The target is the hydrogenase expression/formation protein HupD from Alphaproteobacteria.

Target sequence: MLVLGVGNILLSDEGIGVRAVEAFQAGYQVPDTVEVLDGGTAGMDLLDVLAGRSHVIIVDAIRSERPPGSIVRLRGEAVPALFRTRISPHQLGLSEVLAALKLIDAEPAHLSLIGIVPEDLSTTLELSPRLAAAVPTLAAMIAEELAGFGFPVAWTDTEPGAPPAPRA

Starting minibinder: PGPEELKKQAEQEAKDAELIRYLIALIIEYKNSGEKKSKEENKAVQAYIREEYEKAEKKISPKNKTAQKHLKVLREAIERLAKRFQ

Predicted starting complex, target first:
């Protein structure tokens, strides 16, 4: 079971997928059967990451005419239609990866996308206030999708404001 | 690297991406039609696809790791279809 956050955290809301999986990992007890990956920027090879996976959940910013902050959940063959990856004609994205994997019978058996429409794509590490407010919802949706696939996770009761462990 | 060297790298990556998309489309079209072809027609189409693959492979930058991994997967796809439509 793979949970994959995609996007560039240096471009504000484009990094929302990475931010959502980080929040999911911080807020939930993630069992060894669930792998969480930061699929980040260029250099992550989606062919290697996705090949032969049984279950995959992708979290990403999506291109849509819907208002900023709109959340979409898609499954199966509907995923490439709304998936906002590197849509540049100069780069290979998720649709090419899935097509190539399908040709060798290595496409994930169960694929889900949790997508959100971005508001701000400027060069900053900060999410827009609207998308930052959506991060807990996206983390909860990851947990719900996992439960629907038969991989339930429990919420971790992490005390707010607890200091990090000291380092020597 | 300067702006002109970055532009040349981007142009090569775009060319590589177009070649990969071309091969994917060619192989998908054959997958969808190969069952309706005679054994002799399949042999001819497979030879054509392999030739197009080799031409694309020579043009794709060996330093473009993403495109090179796609080539490896597409080579396997061609061999699988060749076995399926013998």
């Amino acid at each position: 079971m793979l949970v994959l956050g995609v996007g560039n955290i240096l471009l504000s809301d484009e990094g929302i997928g990475v931010r959502a999986v980080e929040a999911f990992q911080a807020g939930y007890q993630v069992p060894d059967t669930v792998e969480v990956l930061d699929g980040g920027t260029a250099g992550m090879d989606l062919l290697d990451v996705l090949a032969g996976r049984s279950h995959v959940i992708i979290v990403d910013a999506i291109r849509s005419e819907r208002p900023p902050g709109s959340i979409v959940r898609l499954r199966g063959e509907a995923v490439p239609a709304l998936f906002r990856t590197r849509i540049s004609p100069h780069q290979l994205g998720l649709s090419e990866v899935l097509a190539a994997l399908k040709l060798i019978d290595a496409e994930p058996a169960h694929l889900s996308l949790i997508g959100i429409v971005p508001e701000d794509l400027s060069t900053t590490l900060e999410l827009s206030p609207r998308l930052a407010a959506a991060v807990p919802t996206l983390a909860a949706m990851i947990a719900e999708e996992l439960a629907g696939f038969g991989f339930p996770v429990a919420w971790t009761d992490t005390e707010p404001g607890a200091p990090p462990a000291p380092r020597a | 690297p300067g702006p002109e060297e970055l532009k040349k790298q981007a142009e090569q990556e775009a060319k590589d991406a177009e070649l990969i998309r071309y091969l994917i489309a060619l192989i998908i079209e054959y997958k969808n039609s190969g069952e309706k072809k005679s054994k002799e027609e399949n042999k001819a189409v497979q030879a054509y696809i392999r030739e197009e693959y080799e031409k694309a492979e020579k043009k794709i930058s060996p330093k473009n790791k993403t495109a090179q991994k796609h080539l490896k997967v597409l080579r396997e796809a061609i061999e699988r279809l060749a076995k399926r439509f013998q």

Every structure and outcome here was computed rather than measured, with effects judged by comparing predicted interfaces.

## Candidate 1: I20F+V73M+R80W

The predicted effect of I20F+V73M+R80W was strongly unfavorable for binding. In the starting binder, I20 rested on target L92, V73 sat among target L47, A100 and I104, and R80 formed a salt bridge with target D105. The candidate could not be placed reliably, so no single change could be blamed, and the start remained the running best.

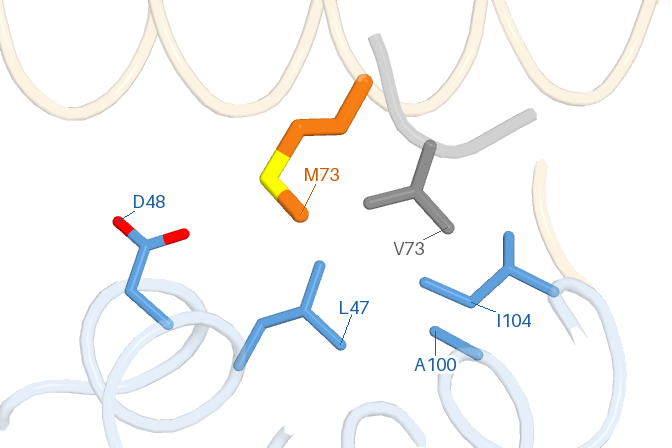
V73M beside target L47, D48, A100 and I104, with the old side chain in gray, the new one in orange and target residues in blue. In every panel, a dashed line is a polar contact in that particular model; the description keeps to bonds found in a majority of the models.

## Candidate 2: K72R

Modelled binding after K72R remained comparable. Neither lysine nor arginine at this spot on the binder's third helix kept a lasting contact with the target, which probably explains the indifference. The change was not kept.

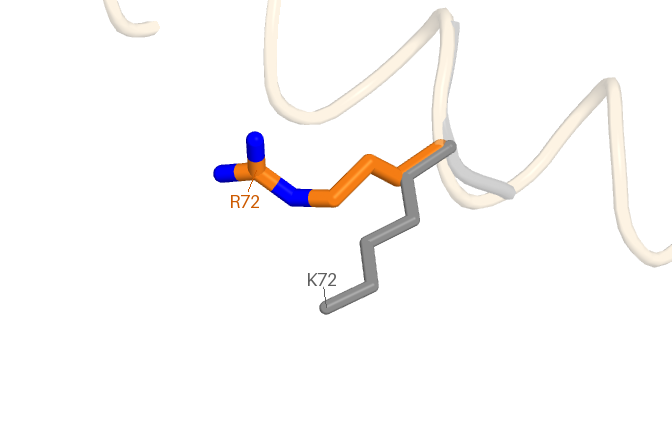
K72R, with no target residue near enough to draw.

## Candidate 3: A14E

With A14E, predicted affinity stayed about where it was. A14, on the binder's first helix, lay against target loop residue H90, and glutamate preserved that contact while adding a hydrogen bond to it. Such a bond competes with water and may have been worth little. Alanine stayed.

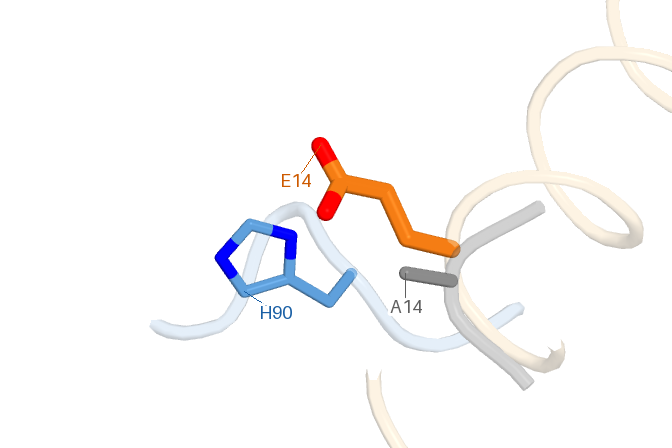
A14E next to target H90.

## Candidate 4: I20E+I28W+R80A

When I20E+I28W+R80A was tried, computed binding dropped sharply. Binder I20 and I28 had covered target L92 and L103, respectively, while binder R80 had paired with target D105. No dependable complex emerged. A charge beside a leucine, a bulky ring and a lost salt bridge were all plausible costs, but this candidate could not separate them.

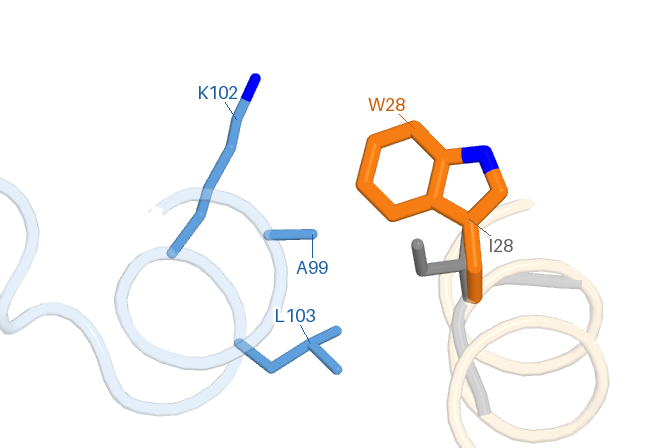
I28W overlaid on the earlier pose, near target A99, K102 and L103.

## Candidate 5: E13D+A17G+A77L

After E13D+A17G+A77L, the binder was expected to bind far more loosely. Binder E13 had only grazed target H90, whereas binder A17 had nestled against target Q91 and L92, and binder A77 against target L103. Glycine may have loosened the first helix, or leucine crowded the interface, but the new arrangement was too uncertain to tell.

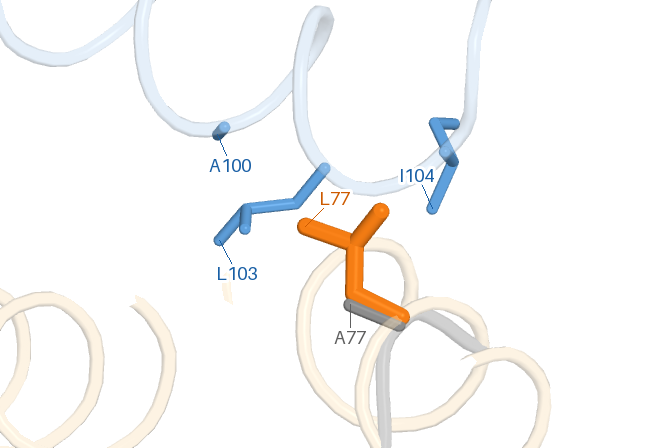
A77L overlaid on the earlier pose, near target A100, L103 and I104.

## Candidate 6: A77I

Relative to the running best, predicted affinity following A77I decreased greatly. Alanine had met target L103 with just a methyl group, and with isoleucine the binder found no convincing placement. The likely lesson is that its third helix lay too close to the target here for a larger, branched side chain.

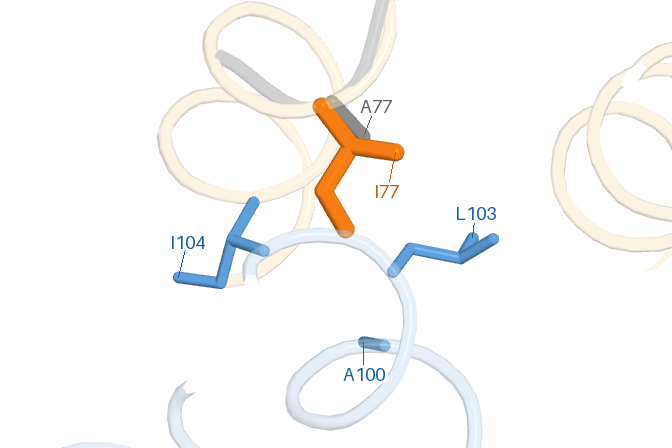
A77I set into the earlier pose, alongside target A100, L103 and I104.

## Candidate 7: A17Q+A67S+A77L

A17Q+A67S+A77L was computed to be highly unfavorable for binding. Binder A17 had touched target Q91 and L92, binder A67 had skimmed that same leucine, and binder A77 had met target L103. All three side chains grew, and the docking became unreliable. Crowding at position 77 would fit the A77I result, though the other changes may have contributed.

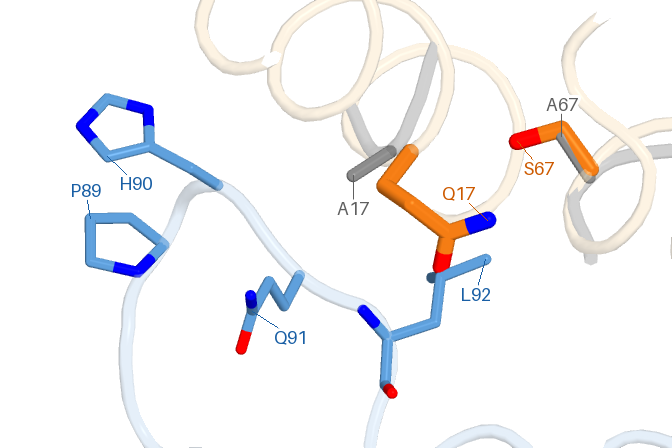
A17Q and A67S overlaid on the earlier pose, near target P89, H90, Q91 and L92.

## Candidate 8: E76Y

Predicted binding deteriorated badly after E76Y. The glutamate, on the binder's third helix, had leaned on target I104, and the tyrosine version gave no trustworthy structure. An aromatic ring might seem a good partner for isoleucine, so the old contact does not explain a loss this large.

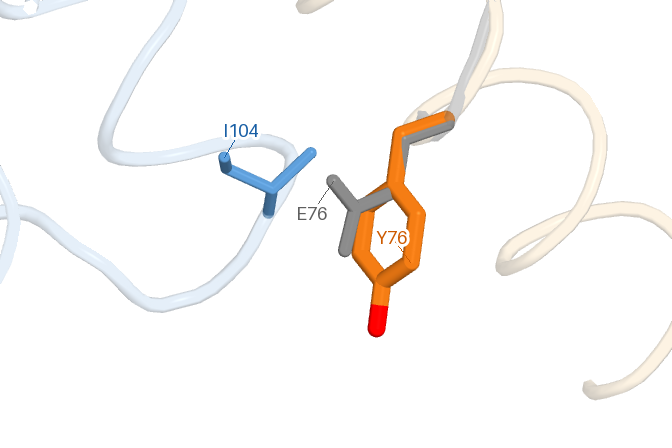
E76Y set into the earlier pose, beside target I104.

## Candidate 9: R80W

With R80W, modelled affinity fell steeply. Binder R80 had lain along target I104, hydrogen-bonded to its backbone and formed a salt bridge with target D105. Tryptophan offers bulk but no positive charge, and the binder no longer settled into a clear position. Arginine's polar contacts at the end of this target helix probably mattered, and this change alone could have accounted for candidate 1.

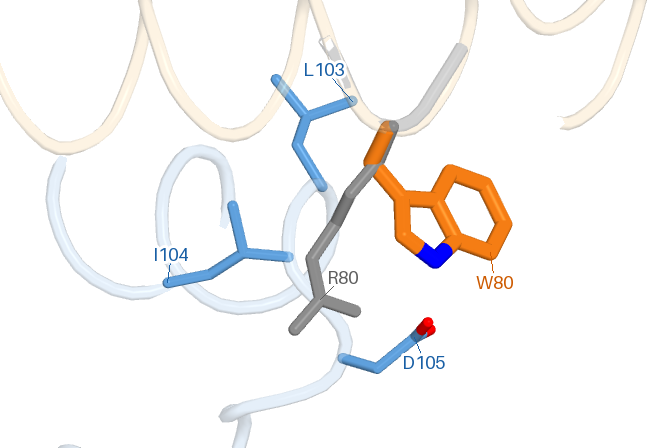
R80W overlaid on the earlier pose, near target L103, I104 and D105.

## Candidate 10: R21L+T66K+V73L

R21L+T66K+V73L was tried next, and predicted binding dropped a long way. Binder R21 had hydrogen-bonded to the backbone of target P89 and Q91 and paired with target E96, none of which a leucine side chain can do. Binder T66 had touched target L92, and binder V73 the hydrophobic patch around target A100. Losing the arginine is a tempting explanation, but with three changes and no credible complex it remains a guess.

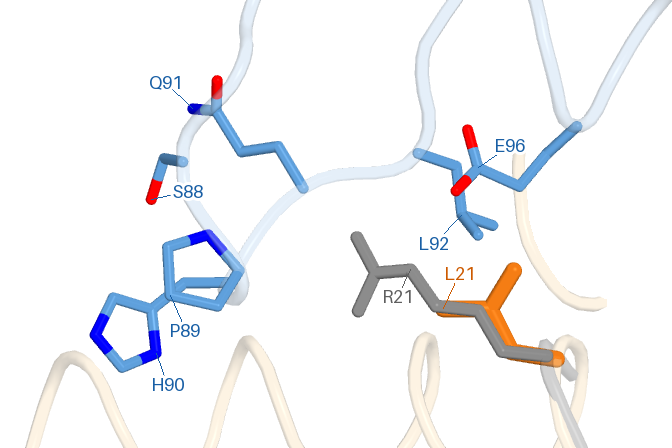
R21L set into the earlier pose, with target S88 through L92 and E96.

## Candidate 11: A14Y

After A14Y, the binder was expected to bind much as before. Tyrosine kept alanine's contact with target H90 and also reached target P89, while binder A17 lost touch with target Q91. Gain and loss may have cancelled, or position 14 may simply have mattered little. The change was left behind.

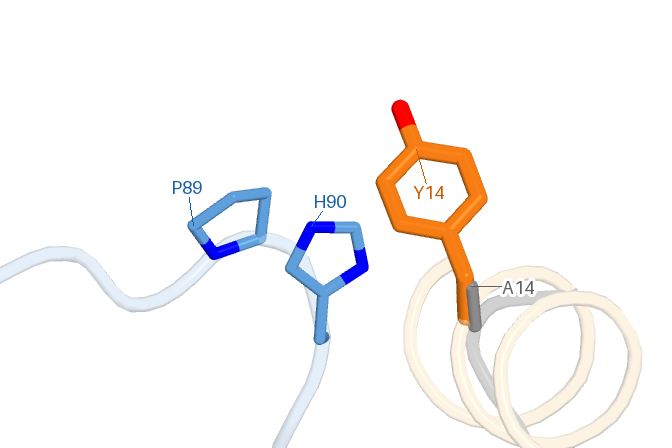
A14Y beside target P89 and H90.

## Candidate 12: A14S+R50D+V73L

Following A14S+R50D+V73L, computed affinity decreased heavily against the running best, still the starting design. Binder A14, beside target H90, had tolerated other residues, and R50 on the binder's second helix had made no persistent target contact. That casts suspicion on V73L, facing target L47, A100 and I104. However, the candidate's placement was uncertain, and reversing the charge at position 50 could have disturbed the binder itself.

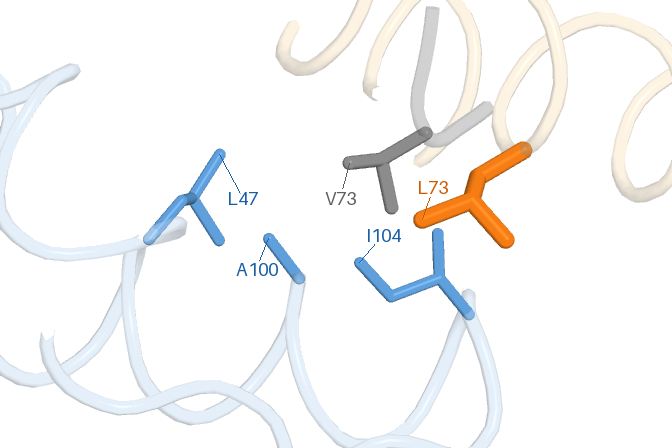
V73L with target L47, A100 and I104.

## Candidate 13: I24M+I28E+K69R

The modelled effect of I24M+I28E+K69R was favorable for binding. The longer, flexible methionine kept isoleucine's contact with target E96 and extended to target A99. Glutamate only brushed target L103, where binder I28 had rested, and arginine preserved lysine's salt bridges to target D45 and D48.

Elsewhere, binder R21 gained a contact with target I87, binder K31 hydrogen-bonded to the backbone of target K102, and binder A17 let go of target Q91. A better fit along the target helix may have helped, though no change was tested alone. All three were carried into the new running best.

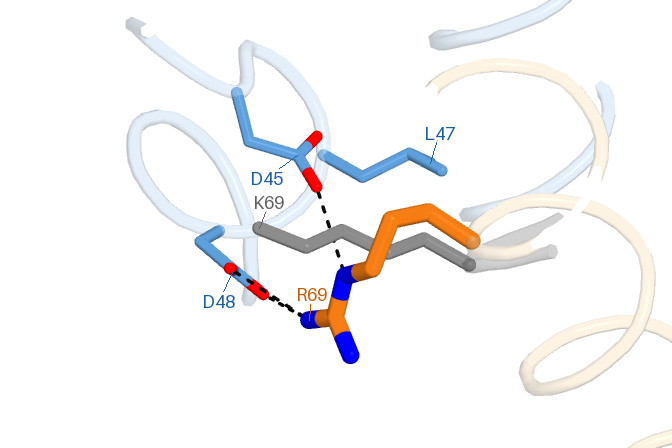
K69R near target D45, L47 and D48.

## Candidate 14: R69S

Predicted binding improved after R69S. Arginine had lain against target D45 and formed salt bridges with it and target D48, whereas serine simply hydrogen-bonded to D45. Salt bridges near water can be worth less than they look, and a short side chain may have cost less to hold in place. Serine was kept, making this the running best.

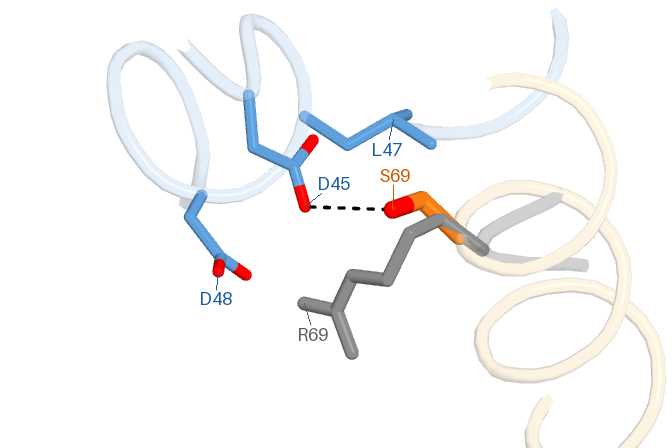
R69S near target D45, L47 and D48.

## Candidate 15: A17Y+M24N+V73M

With A17Y+M24N+V73M, expected affinity fell far below that of the running best. Binder A17 had fitted against target L92, binder M24 against target E96 and A99, and binder V73 against target L47, A100 and I104. No reliable structure showed what replaced those contacts. Extra bulk at positions 17 and 73, or a shorter polar residue at 24, could each have hurt.

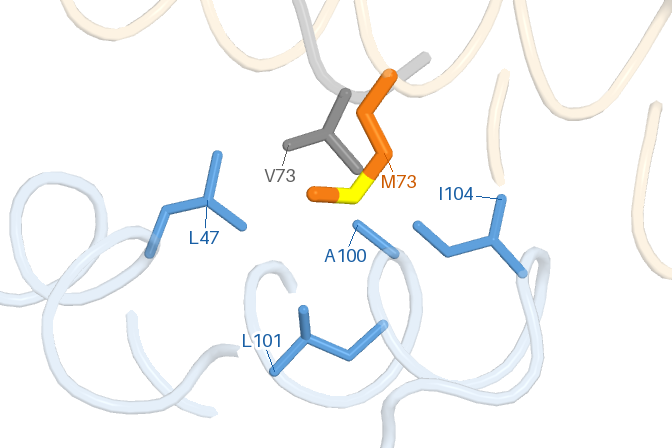
V73M with target L47, A100, L101 and I104.

## Candidate 16: E76W

When E76W was tried, modelled binding dropped severely. Where glutamate had touched target I104, tryptophan also reached target L47, A51 and L101 and hydrogen-bonded to target D48. These contacts came with the binder sitting differently on the target. Together with E76Y, this suggests that a large ring here was incompatible with the original arrangement.

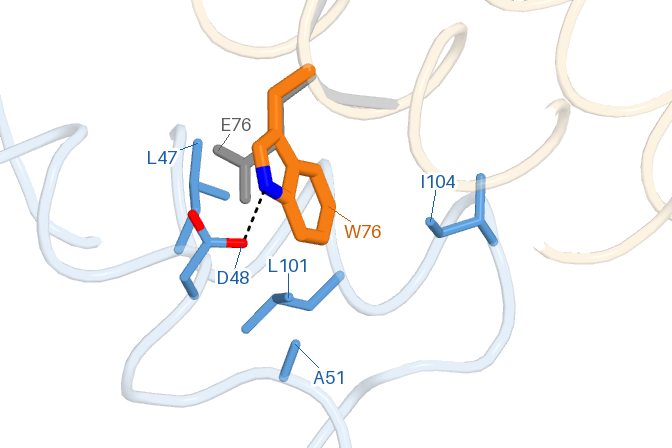
E76W with the old binder overlaid on the new pose, near target L47, D48, A51, L101 and I104.

## Candidate 17: A17V+I20L+V73Y

After A17V+I20L+V73Y, the binder was predicted to bind much more loosely. Binder positions 17 and 20 both stayed on target L92, and the new valine also met target P89, H90 and Q91. Tyrosine at 73 kept target L47 and I104, traded target A100 for A51 and L101, and hydrogen-bonded to target D48.

Meanwhile, binder R21 shifted from target I87 to L92, and binder K31 lost its hydrogen bond to the backbone of target K102 and its salt bridge with target D105. The added bulk may have bought local contacts at the expense of the wider fit. These changes were not kept.

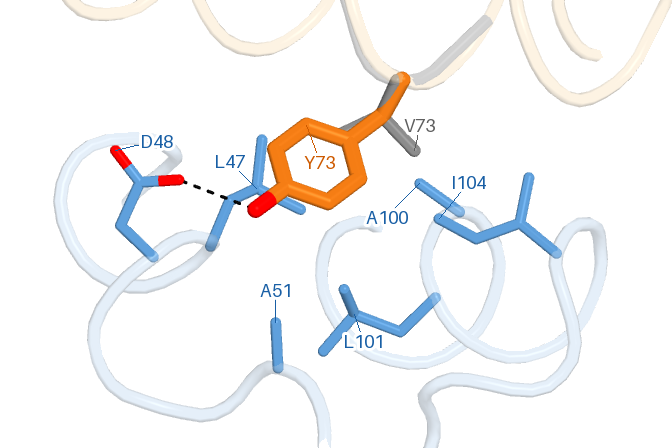
V73Y among target L47, D48, A51, A100, L101 and I104.

## The overall best

Candidate 14 came out on top. It differed from the start by I24M+I28E+K69S, had a confidently modelled interface and was predicted to bind far better.

Final sequence: PGPEELKKQAEQEAKDAELIRYLMALIEEYKNSGEKKSKEENKAVQAYIREEYEKAEKKISPKNKTAQSHLKVLREAIERLAKRFQ

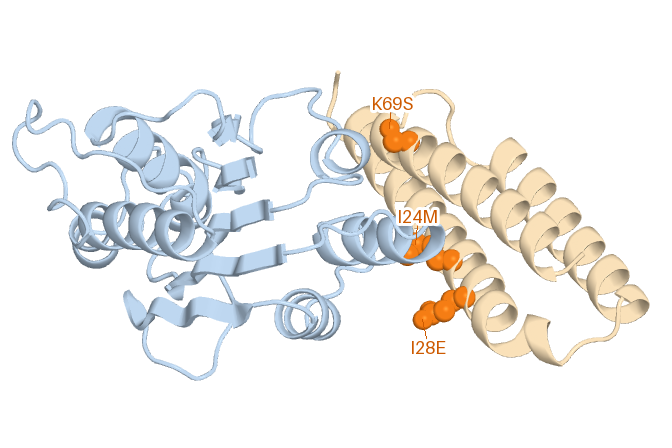
The final complex, with the target in pale blue, the binder in pale orange and side chains that differ from the start as orange spheres.

## What HupD wants from a binder

The predictions favor a close hydrophobic fit from the binder's first and third helices. Binder A17, I20 and T66 gathered around target L92, and binder I27 and A77 met target L103. Binder H70, never varied, spanned target L47, L92, E96 and V97, while binder V73 faced target L47, A100 and I104. Alanine is favored over isoleucine at 77. Compact residues also look preferable at 17 and 73, though those were only changed in combination.

Around that core, the predictions favor polar side chains that reach the target's backbone and acidic residues: binder R21 by target E96, and binder K31 and R80 by target D105, with the most direct evidence for R80. At binder position 69, serine is preferred to arginine despite the nearby negative charges. Binder M24 and E28 are supported only as part of a group, while positions 14 and 72 tolerated the changes tried.

The things to avoid, by these predictions, are aromatic rings at binder position 76, tryptophan at 80, and extra bulk at 77 and probably 73, even when a larger side chain appears to touch more of the target.